# Designing a minibinder against a beta-hydroxyacyl-ACP dehydratase

This site on the beta-hydroxyacyl-ACP dehydratase from an Omnitrophica bacterium poses a mixed chemical problem. A strand edge offers backbone hydrogen bonds among charged side chains, while the neighboring helix and loops combine greasy surface with polar groups that are costly to bury without a partner.

Target: MMRFLEAEIERLDGEEKVFQGCARFTGEEPFFRDHFPGYPLVPGVLLLECMRGTCMRALEFADRPVRLKETSRVRFIRPVQPPSELITVVRVDSESPLKVRAEIQDANQQKVATAAFVFEWSEGSV

Starting binder, 88 residues: NDDNESLELELKLEKVKIKVKVKLNSDGTVTTEIESTNGNVDEVLYEVLLAVEEIVIEKAEELSKREILKEIKEAIKKLFRRFLRRLQ

Structure prediction before any mutation:
Amino acid sequence: MMRFLEAEIERLDGEEKVFQGCARFTGEEPFFRDHFPGYPLVPGVLLLECMRGTCMRALEFADRPVRLKETSRVRFIRPVQPPSELITVVRVDSESPLKVRAEIQDANQQKVATAAFVFEWSEGSV
Amino acid sequence: NDDNESLELELKLEKVKIKVKVKLNSDGTVTTEIESTNGNVDEVLYEVLLAVEEIVIEKAEELSKREILKEIKEAIKKLFRRFLRRLQ
């Protein structure tokens, strides 16, 4: 799986439960060769990974892993062609159950994709 | 189904539910909505997304919206059948 998310996310000013992350696509990434010749398009699966990955990073405050329980309301609204810079905005709606919403915006703040996730804390040690 | 520019398909099993809705918007964009009851169906989700993108990109200039939706519907049904076979 290619790594296109920046390692850092940031809390939006004035919002304690809202975070954002950045993903950049240059057009030189190998997957554009076959997706699609003459019409490079960021695959929807990578947009979903951007949203899920940003949500997971926003949740890892306590050094506790999370397990994805449910994915819903996945919507792909606008195609994305390289070069592009995408901002994923994540909101933690609830901590019990652990509900998180994500939205990807392009450089013009136009909505690209959305998703909702339910996670659970993974109790990995006894 | 009140909109000739959309389709909806659902795969429902005892522990897995996948619901896919595809809408061809008036501005030429495509909205694909997918719901699942767990993350273990990610492969089918990805295959559905790729199939929709491929059909829209390759066929948008040749086919009507109705024909595009028909092709997407058949592609998703094929993916659901393959997924069911892999569960066995």

All structures and outcomes here come from computational prediction, not from measurement.

Initially, binder T32, I34 and S36, in strand 3 and the following loop, pair with the backbone of target F76, V74 and T71. Binder helix 1 lies across the target helix around V45 and reaches the target loop containing H35 and F36. Below, target residues are always labeled as such, and each variant is compared with the reference, the best design so far.

## I34→V + N38→H + Y46→W + E53→D

This variant ranks worse than the starting design. No reliable pose emerges, so only the old contacts offer clues. Y46 hydrogen bonds to target E49 and R52, and E53 to target H35 and the backbone of target G44. Tryptophan lacks the hydroxyl and aspartate has less reach, but no single substitution can be blamed.

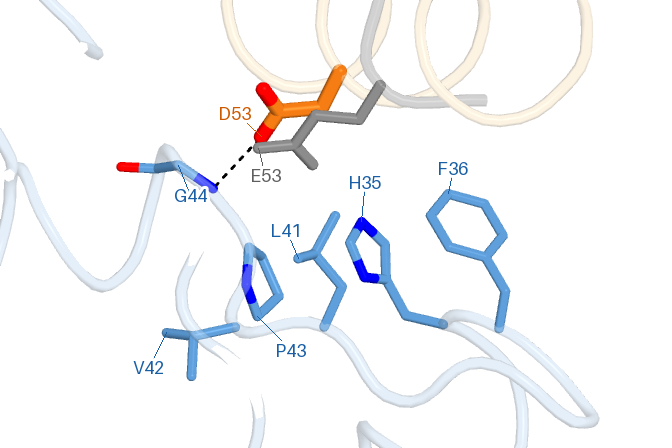
E53→D, with the old side chain in gray, the new one in orange, and target residues including H35, F36 and G44 in blue. Throughout, dashed lines are the polar contacts of just the one model drawn; the text goes by what most predictions agree on, which may be fewer bonds.

## E35→G + L49→I

The pair ranks far better and becomes the reference. In helix 1, I49 keeps leucine's contacts with target V45 and F76 and adds target G44, while L50 now also meets target V45. In the loop, G35 gives up glutamate's packing against target S72 and only grazes the strand. Branched isoleucine may fit the surface more closely, or glycine may let the loop relax; the two effects are not separated.

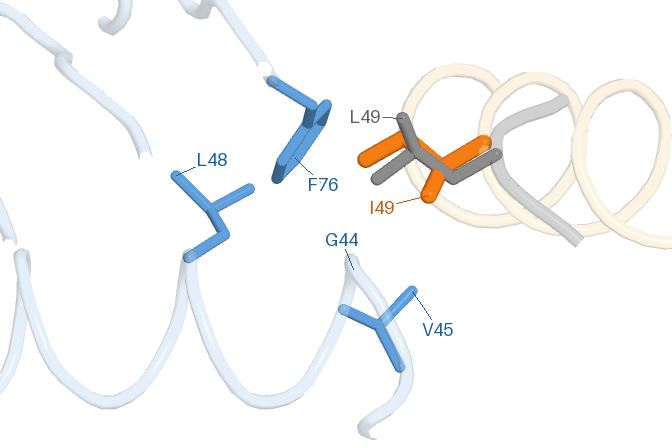
L49→I beside target G44, V45, L48 and F76.

## I34→P + T37→A + L50→F + E54→K

These four rank far worse. Proline has no backbone NH to donate, and position 34 loses its hydrogen bond with target V74, a plausible cause. The pose also shifts, with F50 lying against target H35 and F36 where leucine met target V45. K54 still contacts target F36, and position 37 remains peripheral.

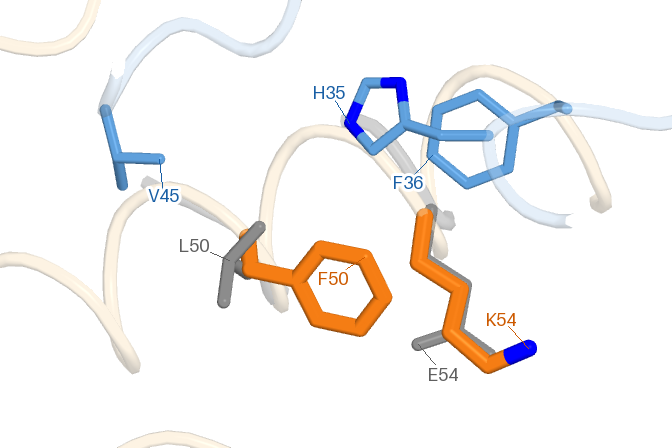
L50→F and E54→K with target H35, F36 and V45.

## E53→F

On its own, this substitution ranks far worse, and the binder cannot be placed with confidence. Glutamate here rests against target F36 while hydrogen bonding to target H35 and the target G44 backbone. A phenyl ring can make neither bond, which suggests that this spot needs a polar partner despite its aromatic surroundings.

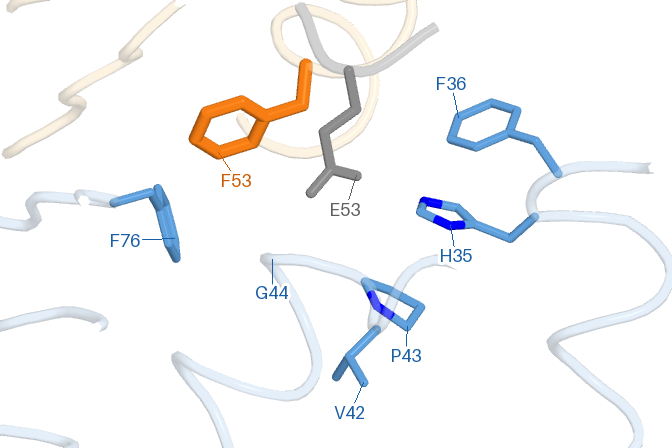
E53→F overlaid on the reference pose, near target H35, F36 and G44.

## I34→F + T37→V + G39→A + L45→M

The result ranks better, and all four substitutions carry forward. F34 keeps the backbone bond to target V74, adds one to target R73, and packs against that valine. V37 takes over from S36 in pairing with target T71, and S36 now hydrogen bonds to target E70.

A39 retains its backbone bond to target K69 and adds packing against target L68 and K69. M45 reaches target L48 as well as T71. Together, the more extensive pairing and nonpolar contact probably secure the strand edge.

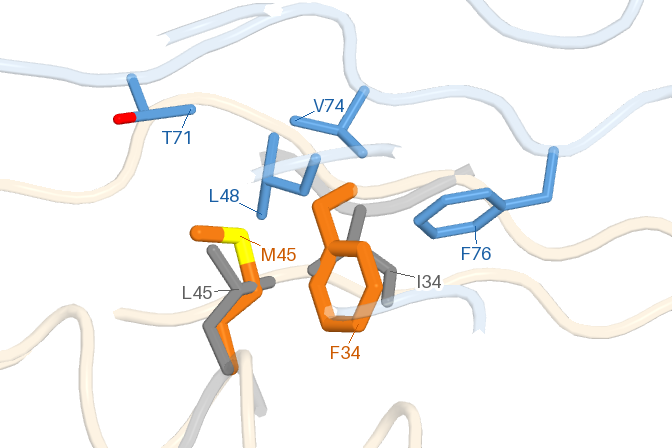
I34→F and L45→M among target L48, T71, V74 and F76.

## F34→M + V37→L

Though both residues stay hydrophobic, the variant ranks far worse. M34 and L37 preserve the backbone bonds, and M34 still touches target V74. The visible loss is next door, in the salt bridge from E33 to target R75. Altered side-chain shapes may disturb the strand, although the contacts only partly explain so large a drop.

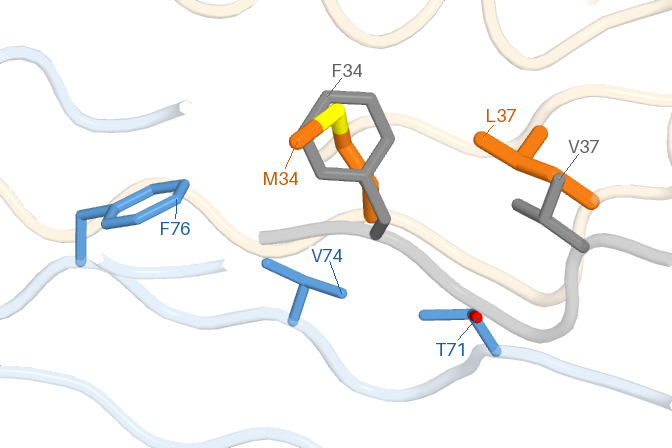
F34→M and V37→L with target T71, V74 and F76.

## T29→V + T31→E + E53→M + I57→V

This combination also ranks far worse. M53 loses both of glutamate's hydrogen bonds and only brushes target F36 and L41, the likeliest cause, since methionine offers length without a carboxylate. V29 contacts target I77 instead of P79, position 31 stays marginal, and V57 keeps the contacts with target F36 and Y39.

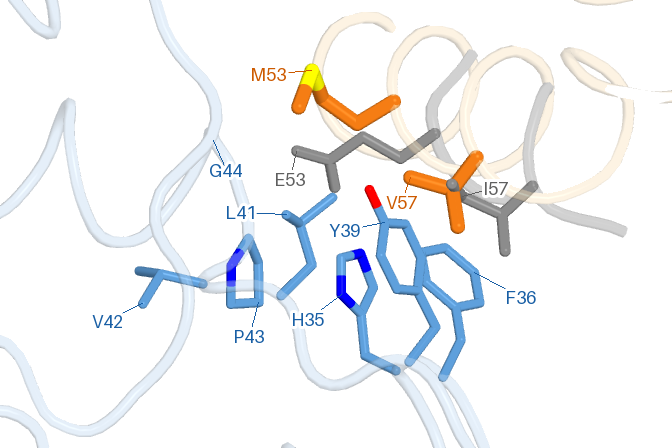
E53→M and I57→V near target H35, F36, Y39 and G44.

## N38→P

Proline at 38 ranks far worse. Old and new residues alike merely skim target K69 and E70, and the variant even gains packing from F34 to target F76 and from M45 to target V74. The contacts do not explain the outcome. Proline might strain the loop between the backbone bonds made by V37 and A39.

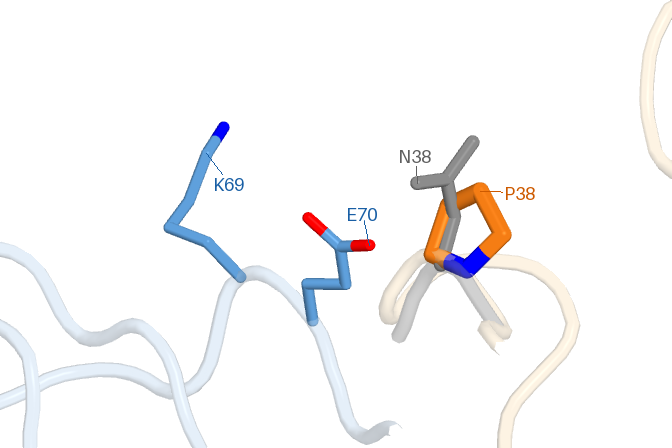
N38→P next to target K69 and E70.

## E33→Y + S36→R + V37→D + M45→E

Together these rank far worse and yield no dependable pose. Tyrosine cannot reproduce the salt bridge to target R75, and arginine replaces the small serine bonded to target E70. Positions 37 and 45 both become acidic near target T71, with the latter also near target L48, so burying charge may add to the cost.

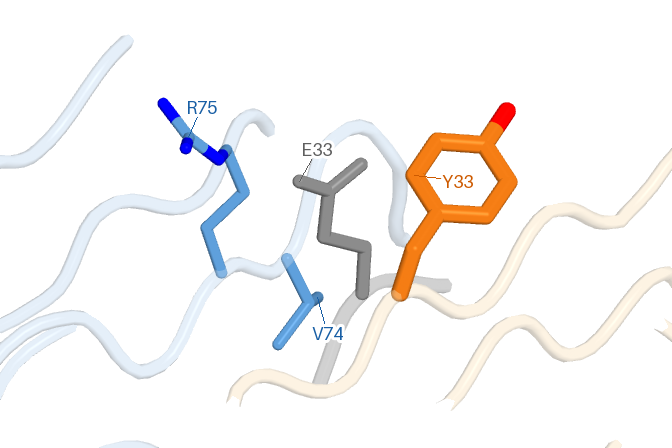
E33→Y superimposed on the reference pose, with target V74 and R75.

## T31→R + A39→E + E53→N + I57→L

The variant ranks far worse, and its placement is uncertain. Asparagine is shorter than E53 and neutral, so it may fail to bridge target H35 and G44. Glutamate may also fit poorly where A39 nestles against target L68 and K69. The effects at marginal T31, and at I57 against target F36 and Y39, cannot be separated out.

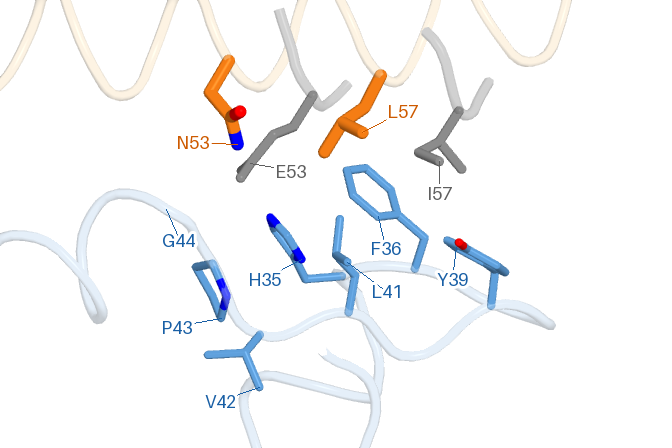
E53→N and I57→L overlaid on the reference pose, near target H35, F36, Y39 and G44.

## F34→L + D42→E + E53→G + E58→D

Here too the ranking is far worse, with no convincing complex. D42 and E58 make only glancing contact in the reference, and both stay acidic. More likely culprits are the removal of the hydrogen-bonding E53 side chain and of the F34 ring over target V74.

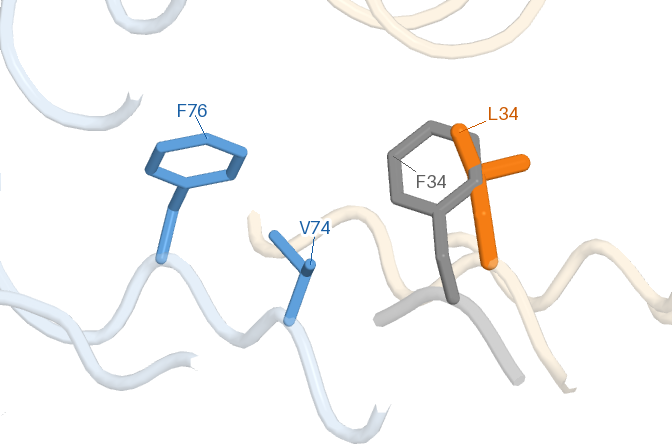
F34→L placed on the reference pose beside target V74 and F76.

## T32→E + F34→L + G35→L + E54→R

This set ranks far worse and leaves the pose unresolved. Three substitutions fall in the stretch running along target T71 to F76, replacing a strand-favoring threonine, an aromatic ring and a flexible glycine. That could upset backbone pairing, although the charge reversal at 54, against target F36, may contribute.

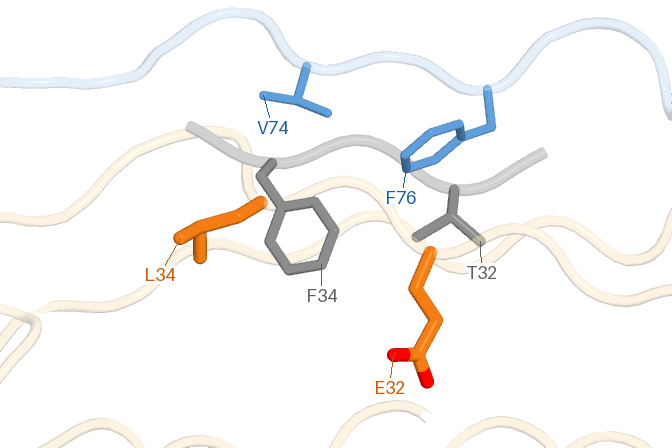
F34→L and T32→E overlaid on the reference pose, with target V74 and F76.

## S36→Y

Tyrosine at 36 ranks worse. It still lies against target E70 but loses serine's hydrogen bond to it, and A39 no longer packs against target L68. Both side chains carry a hydroxyl, but the ring probably holds it too far out and nudges the loop.

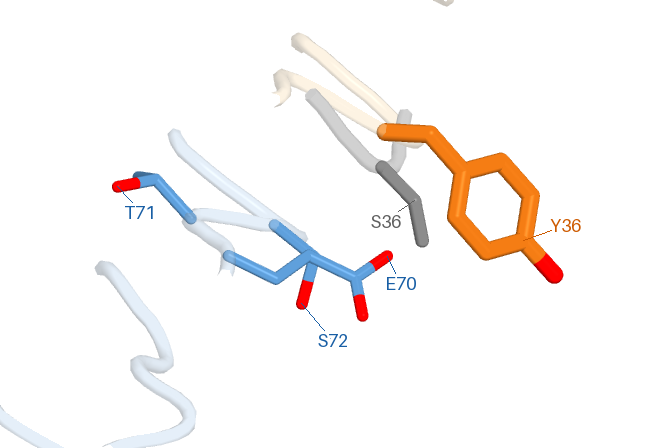
S36→Y with target E70, T71 and S72.

## F34→L

Tested alone, leucine at 34 ranks worse. The backbone bonds to target R73 and V74 persist, as does packing on the valine, so no lost contact accounts for the result. A broad, flat ring may simply cover this surface more fully than an aliphatic chain.

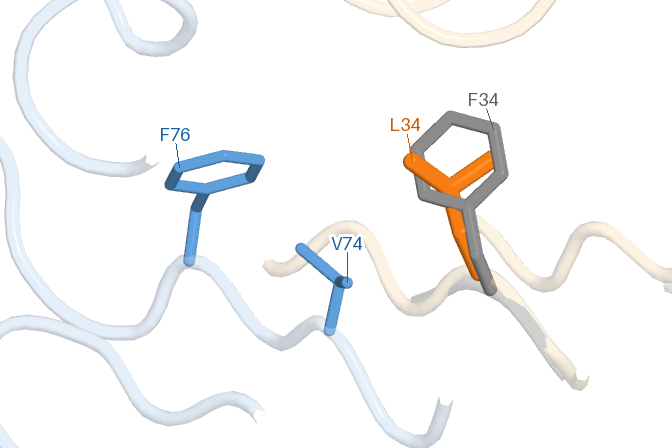
F34→L beside target V74 and F76.

## T32→D + E33→F + L50→Y + E53→Y

These substitutions rank far worse, with no trustworthy pose. Aromatic rings replace the carboxylate paired with target R75 and the one bonded to target H35 and G44. The latter change resembles E53→F and could be enough by itself. Aspartate is also a poor strand former at 32, and tyrosine adds bulk where L50 meets target V45.

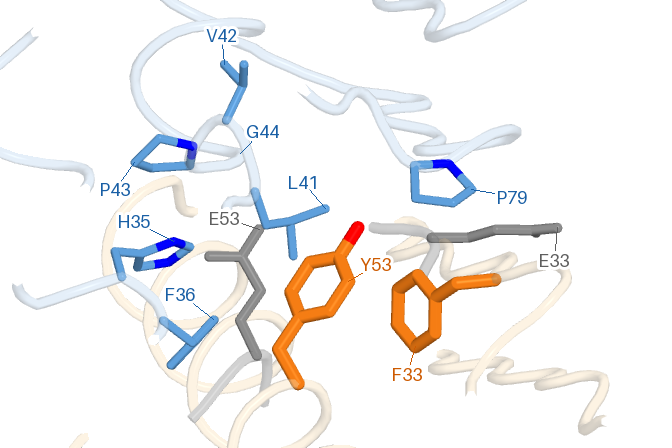
E53→Y and E33→F superimposed on the reference pose, with target H35, F36, G44 and P79.

## Y46→A + I57→V + A60→S + L79→V

The ranking is essentially unchanged, so the reference stays. Y46 contacts target V45, L48 and E49 and hydrogen bonds to the last, whereas A46 scarcely reaches target V45. Packing from M45 to target T71 and from L50 to target V45 also disappears. V57 keeps its aromatic neighbors, and positions 60 and 79 make no stable target contact. Y46 thus looks less important than its contacts suggest, unless the other changes compensate.

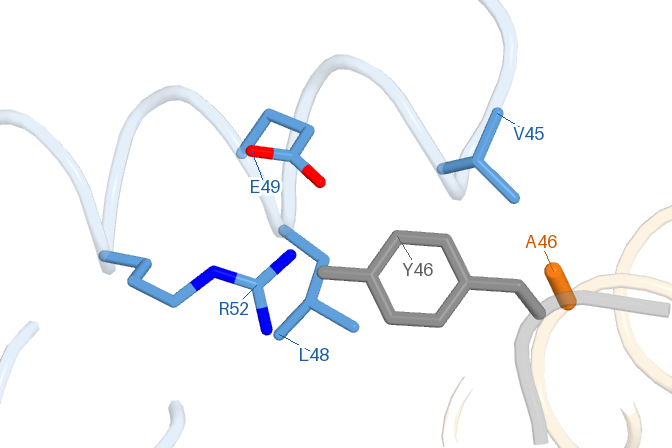
Y46→A facing target V45, L48, E49 and R52.

## D42→L

This single substitution ranks better and is kept. D42 forms a salt bridge with target R52 in the starting design, but in the reference it only grazes target L68. Leucine lightly touches target R52, L68 and T71. With so little new packing, the benefit may come from removing an unpaired charge at the rim of the interface.

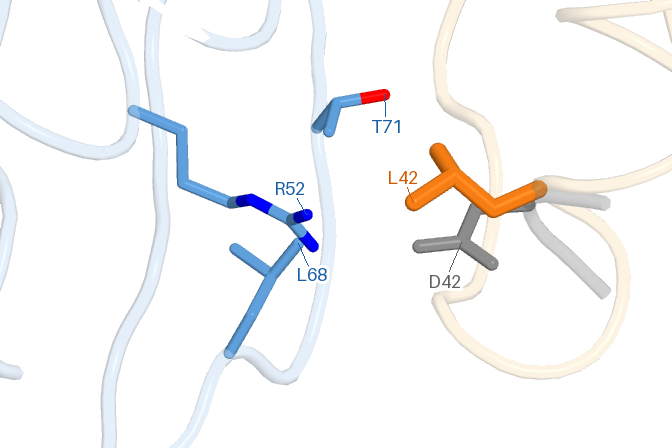
D42→L near target R52, L68 and T71.

## E53→D + I57→T

Against the updated reference, the pair ranks far worse. D53 still bonds to the target G44 backbone, but touches target H35 without hydrogen bonding to it. Being one methylene shorter, it apparently cannot satisfy both partners. T57 remains against target F36 and Y39, though its hydroxyl may suit those rings less well.

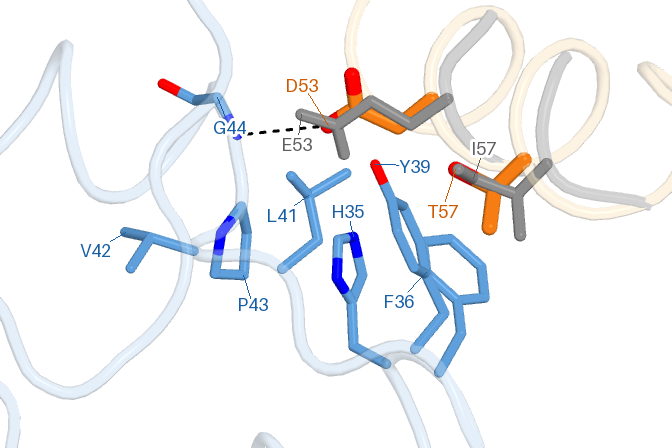
E53→D and I57→T with target H35, F36, Y39 and G44.

## The resulting design

The best design is the D42→L variant, which carries I34→F + E35→G + T37→V + G39→A + D42→L + L45→M + L49→I. It ranks far better than the start, and its interface is predicted with confidence.

Final binder: NDDNESLELELKLEKVKIKVKVKLNSDGTVTTEFGSVNANVLEVMYEVILAVEEIVIEKAEELSKREILKEIKEAIKKLFRRFLRRLQ

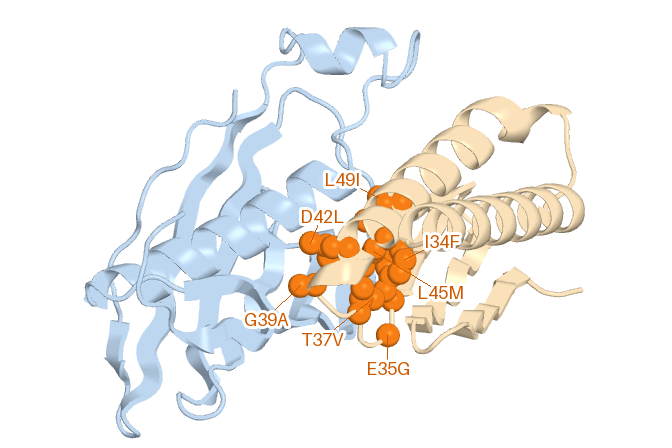
The final complex, with the target in pale blue, the binder in pale orange, and side chains that differ from the start as orange spheres.

## What this target wants from a binder

Along the strand edge, the predictions favor backbone pairing from binder positions 32, 34, 37 and 39 to target F76, V74 and R73, T71, and K69. Phenylalanine is preferred to leucine at 34, and serine to tyrosine at 36, beside target E70. E33 supplies a salt bridge to target R75. Proline is best avoided in this stretch, clearly at 38 and probably at 34.

On helix 1, they favor glutamate at 53, which reaches both target H35 and the target G44 backbone. Every variant replacing it ranks worse, usually by a wide margin, although only phenylalanine is tested alone. Nonpolar residues appear to suit 49, against target V45 and F76, and 57, against target F36 and Y39. Leucine outranks aspartate at 42, while 46 seems tolerant. G35, V37, A39, M45 and I49 are supported only as members of groups. Overall, the models favor adding hydrophobic contact while preserving the paired backbone and the carboxylates that have partners.